# Mutational analysis of an antibody Fv designed against a PIN domain-containing protein

Target, a PIN domain-containing protein from unclassified Bacteroidota: MKLLLDTQAFIWFSENDKSLSQKIKNEIEDTDNLIMVSIASLWEMTIKMGLGKLKLSCDIEKMIEKLYQNGFELLTILPDHLIKLSTLNLFHRNPFDRIIISQGLYENIRIISSDPIFDEYGVRRVWY

Starting Fv, with heavy (H:) and light (L:) chains each numbered sequentially: VH: QVQLQQSGADLVRPGASVKLSCTASGFIYTSYLIHWVKQRPEQGLEWIGRIIIGRGAAKYAPKFQDKATLTADTSSNTAYLQLSSLTSEDTAVYYCGRISPGDSWGQGTTLTVSS VL: DIVMTQSQKLMSTSVGDRVSITCKASQIVGRYLAWYQQKPGQSPKPLIYLAKYRFTGVPDRFTGSGSGTDFTLTINNVQSDDLADYFCLQDWTARLTFGAGTKLELK

All structures and outcomes described here were computed predictions rather than measurements.

## Trial 1

Judged against the starting design, lysine in place of H:Arg98 conferred greatly diminished predicted binding. This CDR-H3 arginine had made no persistent contact with the target, and the variant could not be placed reliably, so contacts did not explain the loss. Arginine may have supported the loop's shape in a way lysine could not.

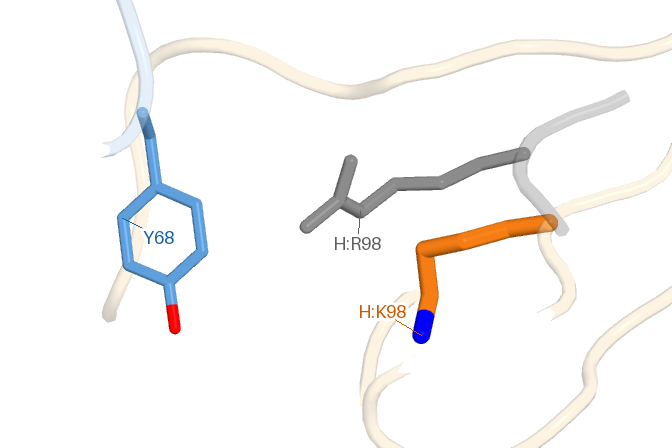
Lysine (orange) in place of H:Arg98 (gray), with target Tyr68 (blue). In every panel, a dashed line is a polar contact in that particular model; the text goes by what most predictions agree on, which may be fewer bonds.

## Trial 2

With lysine in place of H:Leu33, tyrosine in place of H:Arg55 and phenylalanine in place of L:Tyr53, predicted binding came out far weaker than for the working design, still the starting Fv. H:Arg55 had hydrogen-bonded to the backbone of target Glu29 and rested against Asn70. H:Leu33 had grazed target Gly71, and L:Tyr53 had covered target Leu78. No dependable binding mode emerged. Losing the arginine's hydrogen bond was one possible cause, but no mutation was tested alone.

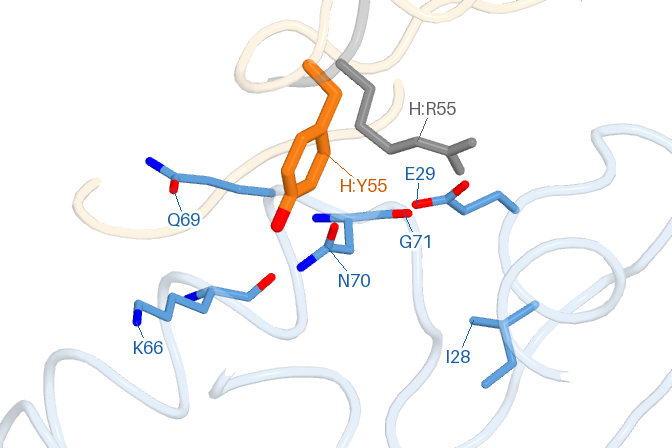
Tyrosine in place of H:Arg55, overlaid on the earlier pose, with target Glu29, Asn70 and nearby residues.

## Trial 3

According to the prediction, the variant with methionine in place of H:Ile28, asparagine in place of H:Tyr29 and glutamine in place of H:Arg55 bound far worse than the working design. H:Tyr29 had lain against Glu61, Ile64 and Tyr68 of a target helix, whose Glu65 H:Ile28 only brushed. The variant's placement was uncertain, but the small asparagine probably could not cover this surface, and glutamine may have fallen short of target Glu29.

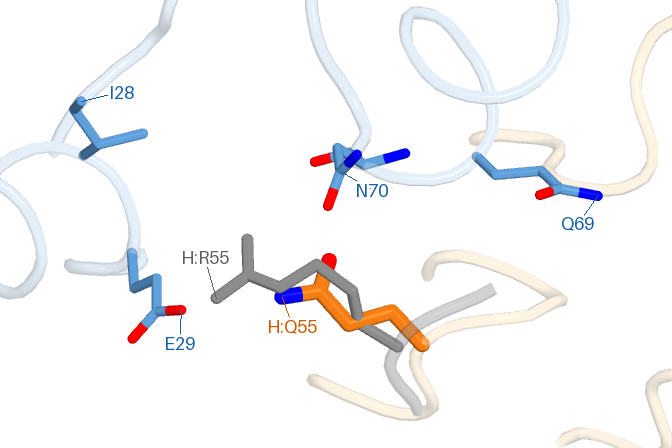
Glutamine in place of H:Arg55, overlaid on the earlier pose, with target Ile28, Glu29, Gln69 and Asn70.

## Trial 4

The predicted effect on binding of glutamate in place of H:Ile28 and aspartate in place of H:Tyr32 was about neutral, and the working design was retained. H:Glu28 lost the marginal contact with target Glu65. Whereas H:Tyr32 had only skimmed target Tyr68, the aspartate lay against Tyr68 and Gln69 and formed a main-chain hydrogen bond with Tyr68. These contacts either added little or were offset by bringing negative charge toward an acidic helix.

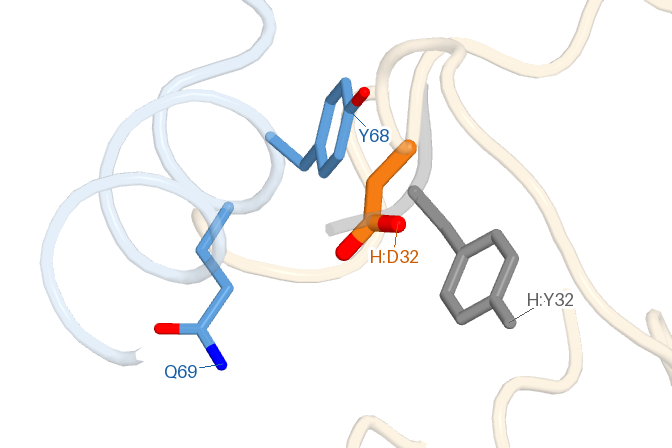
Aspartate in place of H:Tyr32, with target Tyr68 and Gln69.

## Trial 5

Within the binding loops, lysine in place of H:Tyr29, proline in place of L:Arg31 and histidine in place of L:Tyr53 strongly disfavored predicted binding and were discarded. All three original residues had engaged the target: H:Tyr29 at the helix around Ile64, L:Arg31 at Tyr106 and through a salt bridge to Glu107, and L:Tyr53 at Leu78. No trustworthy complex was obtained. Reduced aromatic packing or a proline-distorted CDR-L1 could have been responsible.

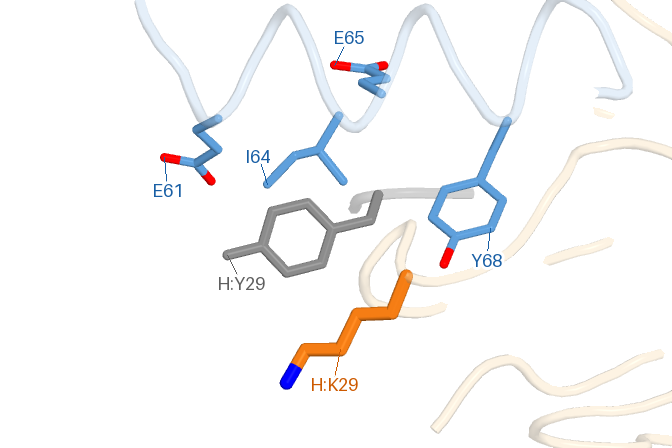
Lysine in place of H:Tyr29, overlaid on the earlier pose, with target Glu61, Ile64, Glu65 and Tyr68.

## Trial 6

Judged against the working design, valine in place of H:Ile28 and aspartate in place of H:Ser31 conferred diminished predicted binding. The isoleucine had lightly touched target Glu65, and the serine target Tyr68 and Gly71. The new contacts could not be established, although a carboxylate may have been unwelcome near this acidic part of the target.

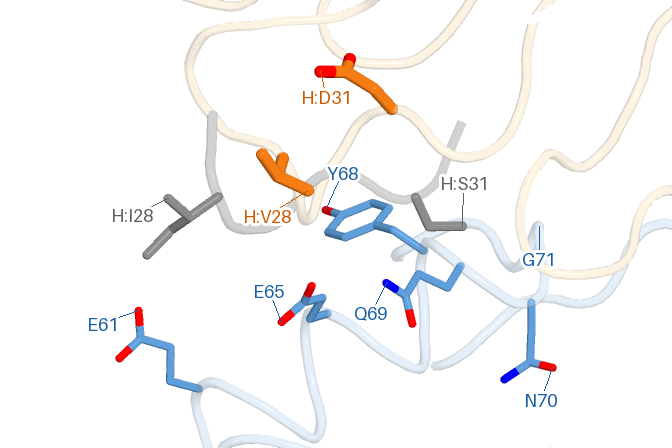
Aspartate in place of H:Ser31 and valine in place of H:Ile28, overlaid on the earlier pose, with target residues including Glu65, Tyr68 and Gly71.

## Trial 7

With leucine in place of H:Ile28, computed binding came out about equal to that of the working design, which was kept. Leucine found no lasting contact to replace the faint one with target Glu65, suggesting that hydrophobic shape mattered little here. Elsewhere, H:Lys59 settled against target Thr31 and L:Ala94 against target Asp32, without evident benefit.

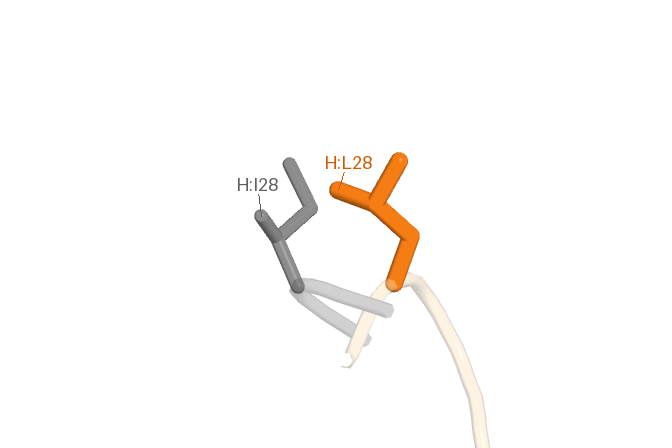
Leucine in place of H:Ile28, with the earlier binder overlaid on the new pose and no target residue close enough to draw.

## Trial 8

According to the prediction, the variant with valine in place of H:Ile28 and phenylalanine in place of L:Ala94 bound worse than the working design. L:Ala94, in CDR-L3, had sat against target Leu34, while H:Ile28 was peripheral. The variant's orientation remained unresolved. The bulky ring may have crowded the interface, although valine, present in both this variant and that of trial 6, could also have contributed.

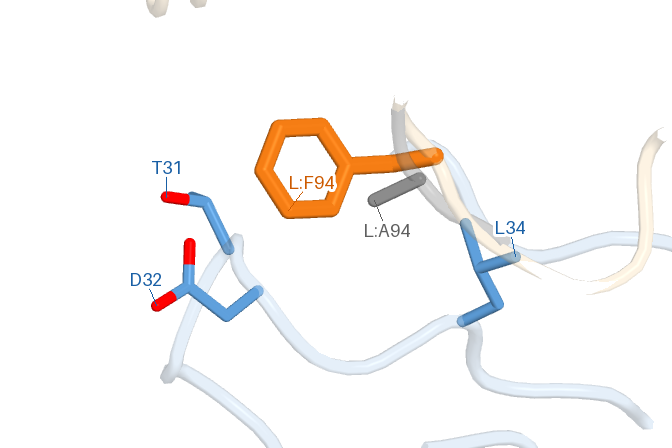
Phenylalanine in place of L:Ala94, with target Thr31, Asp32 and Leu34.

## Trial 9

The modelled effect on binding of methionine in place of H:Ile28 was about neutral, leaving the working design unchanged. Like leucine, methionine gave up the slight contact with target Glu65, and the same added contacts appeared at H:Lys59 and L:Ala94. This tolerance pointed to the other mutations in trial 3 as the likelier causes of that loss.

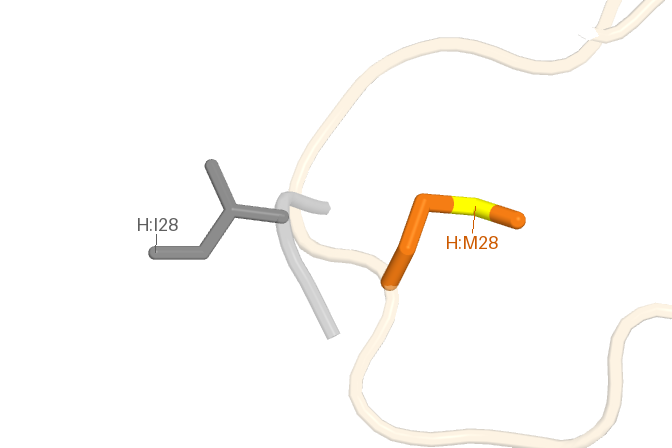
Methionine in place of H:Ile28, with the earlier binder overlaid on the new pose and no target residue close enough to draw.

## Trial 10

Within the heavy-chain loops, arginine in place of H:Ile28 and leucine in place of H:Ile52 favored predicted binding, and both entered the working design. Where isoleucine had scarcely reached the helix, H:Arg28 formed a salt bridge with target Glu61. In CDR-H2, leucine extended the packing from target Gly71 to Gln69 and Asn70. H:Leu33 also closed onto target Gly71, and L:Ala94 onto target Asp32. Charge pairing and improved fit may both have helped.

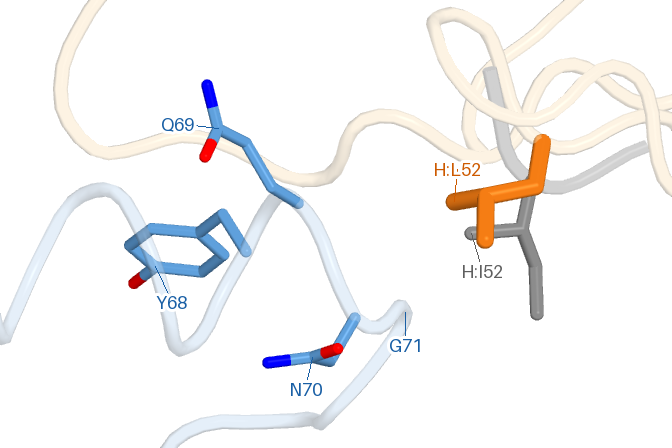
Leucine in place of H:Ile52, with target Tyr68, Gln69, Asn70 and Gly71.

## Trial 11

With arginine in place of H:Tyr32, glutamine in place of H:Pro101 and asparagine in place of L:Gly30, the Fv was predicted to grip the target far better and became the working design. H:Arg32 preserved the packing that tyrosine by then made with target Tyr68 and Gln69, adding positive charge near the acidic helix. H:Gln101 lost proline's glancing contact with target Glu73. L:Asn30 packed against and hydrogen-bonded to target Asn108, whereas glycine had had no stable partner.

Elsewhere, H:Arg28 gained a salt bridge to target Glu65, H:Tyr29 met the same residue, and H:Ser31 hydrogen-bonded to target Glu73. H:Leu33 lost its packing with target Gly71, and L:Arg31 its salt bridge to target Glu107. The gain could not be assigned to one mutation.

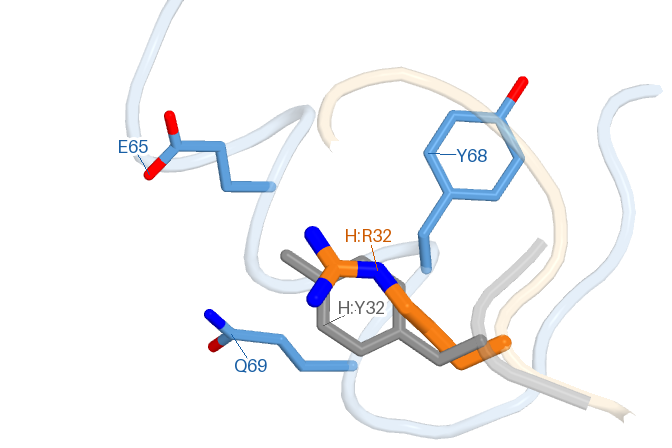
Arginine in place of H:Tyr32, with target Glu65, Tyr68 and Gln69.

## Trial 12

Judged against the working design, leucine in place of L:Arg31 conferred improved predicted binding and was carried forward. Leucine kept the packing against target Tyr106 but lost arginine's hydrogen bond to it. L:Leu50 newly met target Glu107, while L:Tyr53 reached target Pro79 and hydrogen-bonded to the Asp80 backbone. With the arginine's salt bridge already gone, a compact nonpolar side chain may have suited the aromatic ring and let CDR-L2 settle closer.

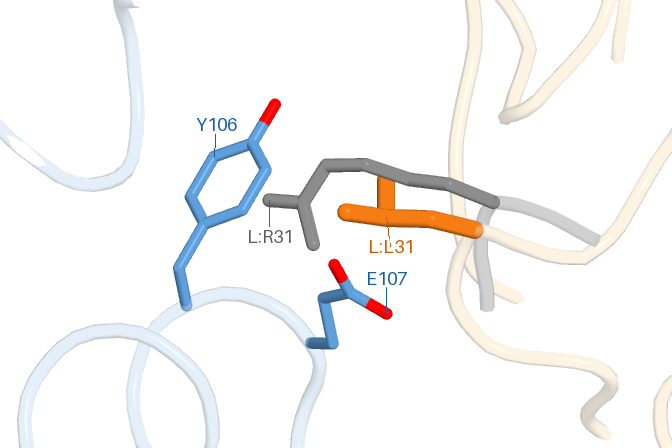
Leucine in place of L:Arg31, with target Tyr106 and Glu107.

## Trial 13

With asparagine in place of H:Leu52, glutamate in place of L:Leu50 and threonine in place of L:Ala94, predicted binding came out weaker than for the working design, which was retained. H:Asn52 exchanged packing against target Asn70 and Gly71 for a hydrogen bond to the Gln69 backbone. L:Glu50 put a negative charge beside target Glu107, where leucine had rested. L:Thr94 only grazed target Thr31 and Asp32, whereas alanine had fitted against Asp32, and H:Lys59 lost its packing with both. Repulsion and looser packing were both plausible causes.

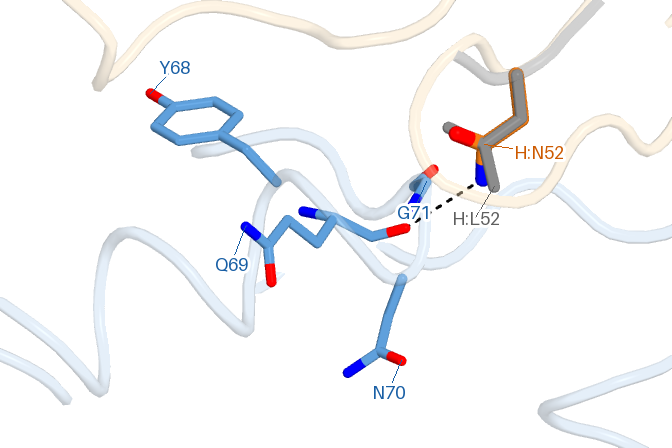
Asparagine in place of H:Leu52, with target Tyr68, Gln69, Asn70 and Gly71.

## Trial 14

According to the prediction, the variant with serine in place of H:Ala58, histidine in place of L:Tyr32 and tyrosine in place of L:Leu96 bound better than the working design and replaced it. L:His32 retained tyrosine's packing against target Lys2, Glu107 and Ile109, and traded its hydrogen bond to Glu107 for bonds to Lys2 and the Glu107 backbone. At previously unengaged positions, H:Ser58 brushed target Thr31 and L:Tyr96 target Leu34. L:Asp91 gained a salt bridge to target Lys2, while L:Trp92 lost contact with target Ile109. The polar network around Lys2 may have helped, but no mutation was isolated.

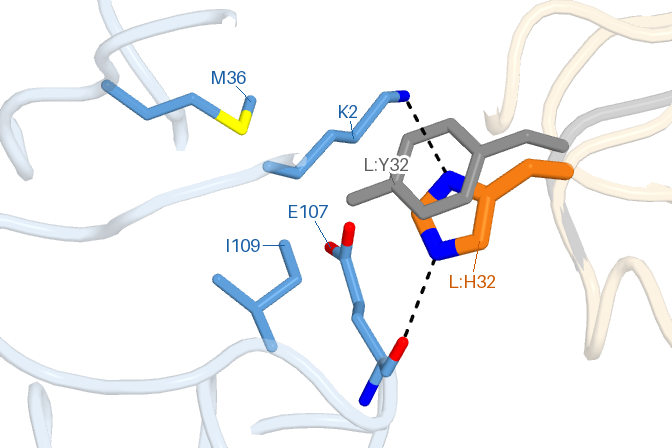
Histidine in place of L:Tyr32, with target Lys2, Met36, Glu107 and Ile109.

## Final design and target preferences

The best design combined the mutations of trials 10, 11, 12 and 14. It had a confidently modelled interface and was predicted to bind far better than the starting Fv.

Final sequence: VH: QVQLQQSGADLVRPGASVKLSCTASGFRYTSRLIHWVKQRPEQGLEWIGRILIGRGASKYAPKFQDKATLTADTSSNTAYLQLSSLTSEDTAVYYCGRISQGDSWGQGTTLTVSS VL: DIVMTQSQKLMSTSVGDRVSITCKASQIVNLHLAWYQQKPGQSPKPLIYLAKYRFTGVPDRFTGSGSGTDFTLTINNVQSDDLADYFCLQDWTARYTFGAGTKLELK

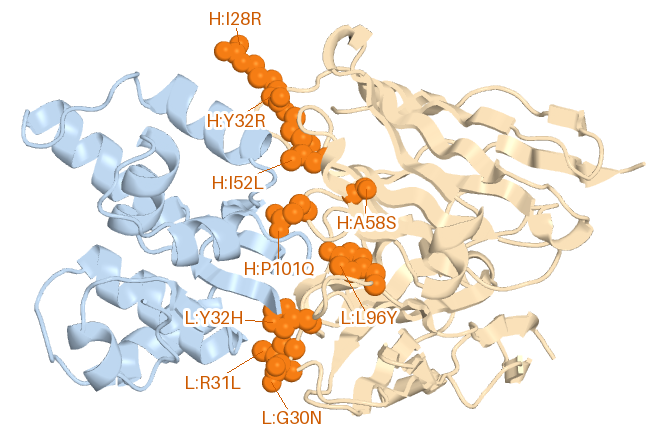
The final complex, with the target in pale blue, the Fv in pale orange and side chains differing from the start as orange spheres.

Along the target's acidic helix, the predictions favored aromatic H:Tyr29 with arginines at H:28 and H:32, and a small hydrogen-bonding residue at H:31 facing target Glu73. They favored leucine at H:52 against target Gly71, with basic H:Arg50, H:Arg55 and H:Lys59 serving target Thr31, Asn70 and Asp32, respectively.

On the light chain, the favored design set polar L:Asn30 against target Asn108, leucines at L:31 and L:50 against target Tyr106 and Glu107, and L:His32, L:Asp91 and L:Trp92 around target Lys2. L:Lys52 paired with target Asp80, and L:Tyr53 covered target Leu78 to Asp80.

The predictions argued against lysine in place of H:Arg98. Less certainly, because these mutations came in combinations, they disfavored replacing H:Tyr29, H:Arg55 or L:Tyr53, placing acids at H:31 or L:50, introducing asparagine at H:52 or proline at L:31, and enlarging L:Ala94.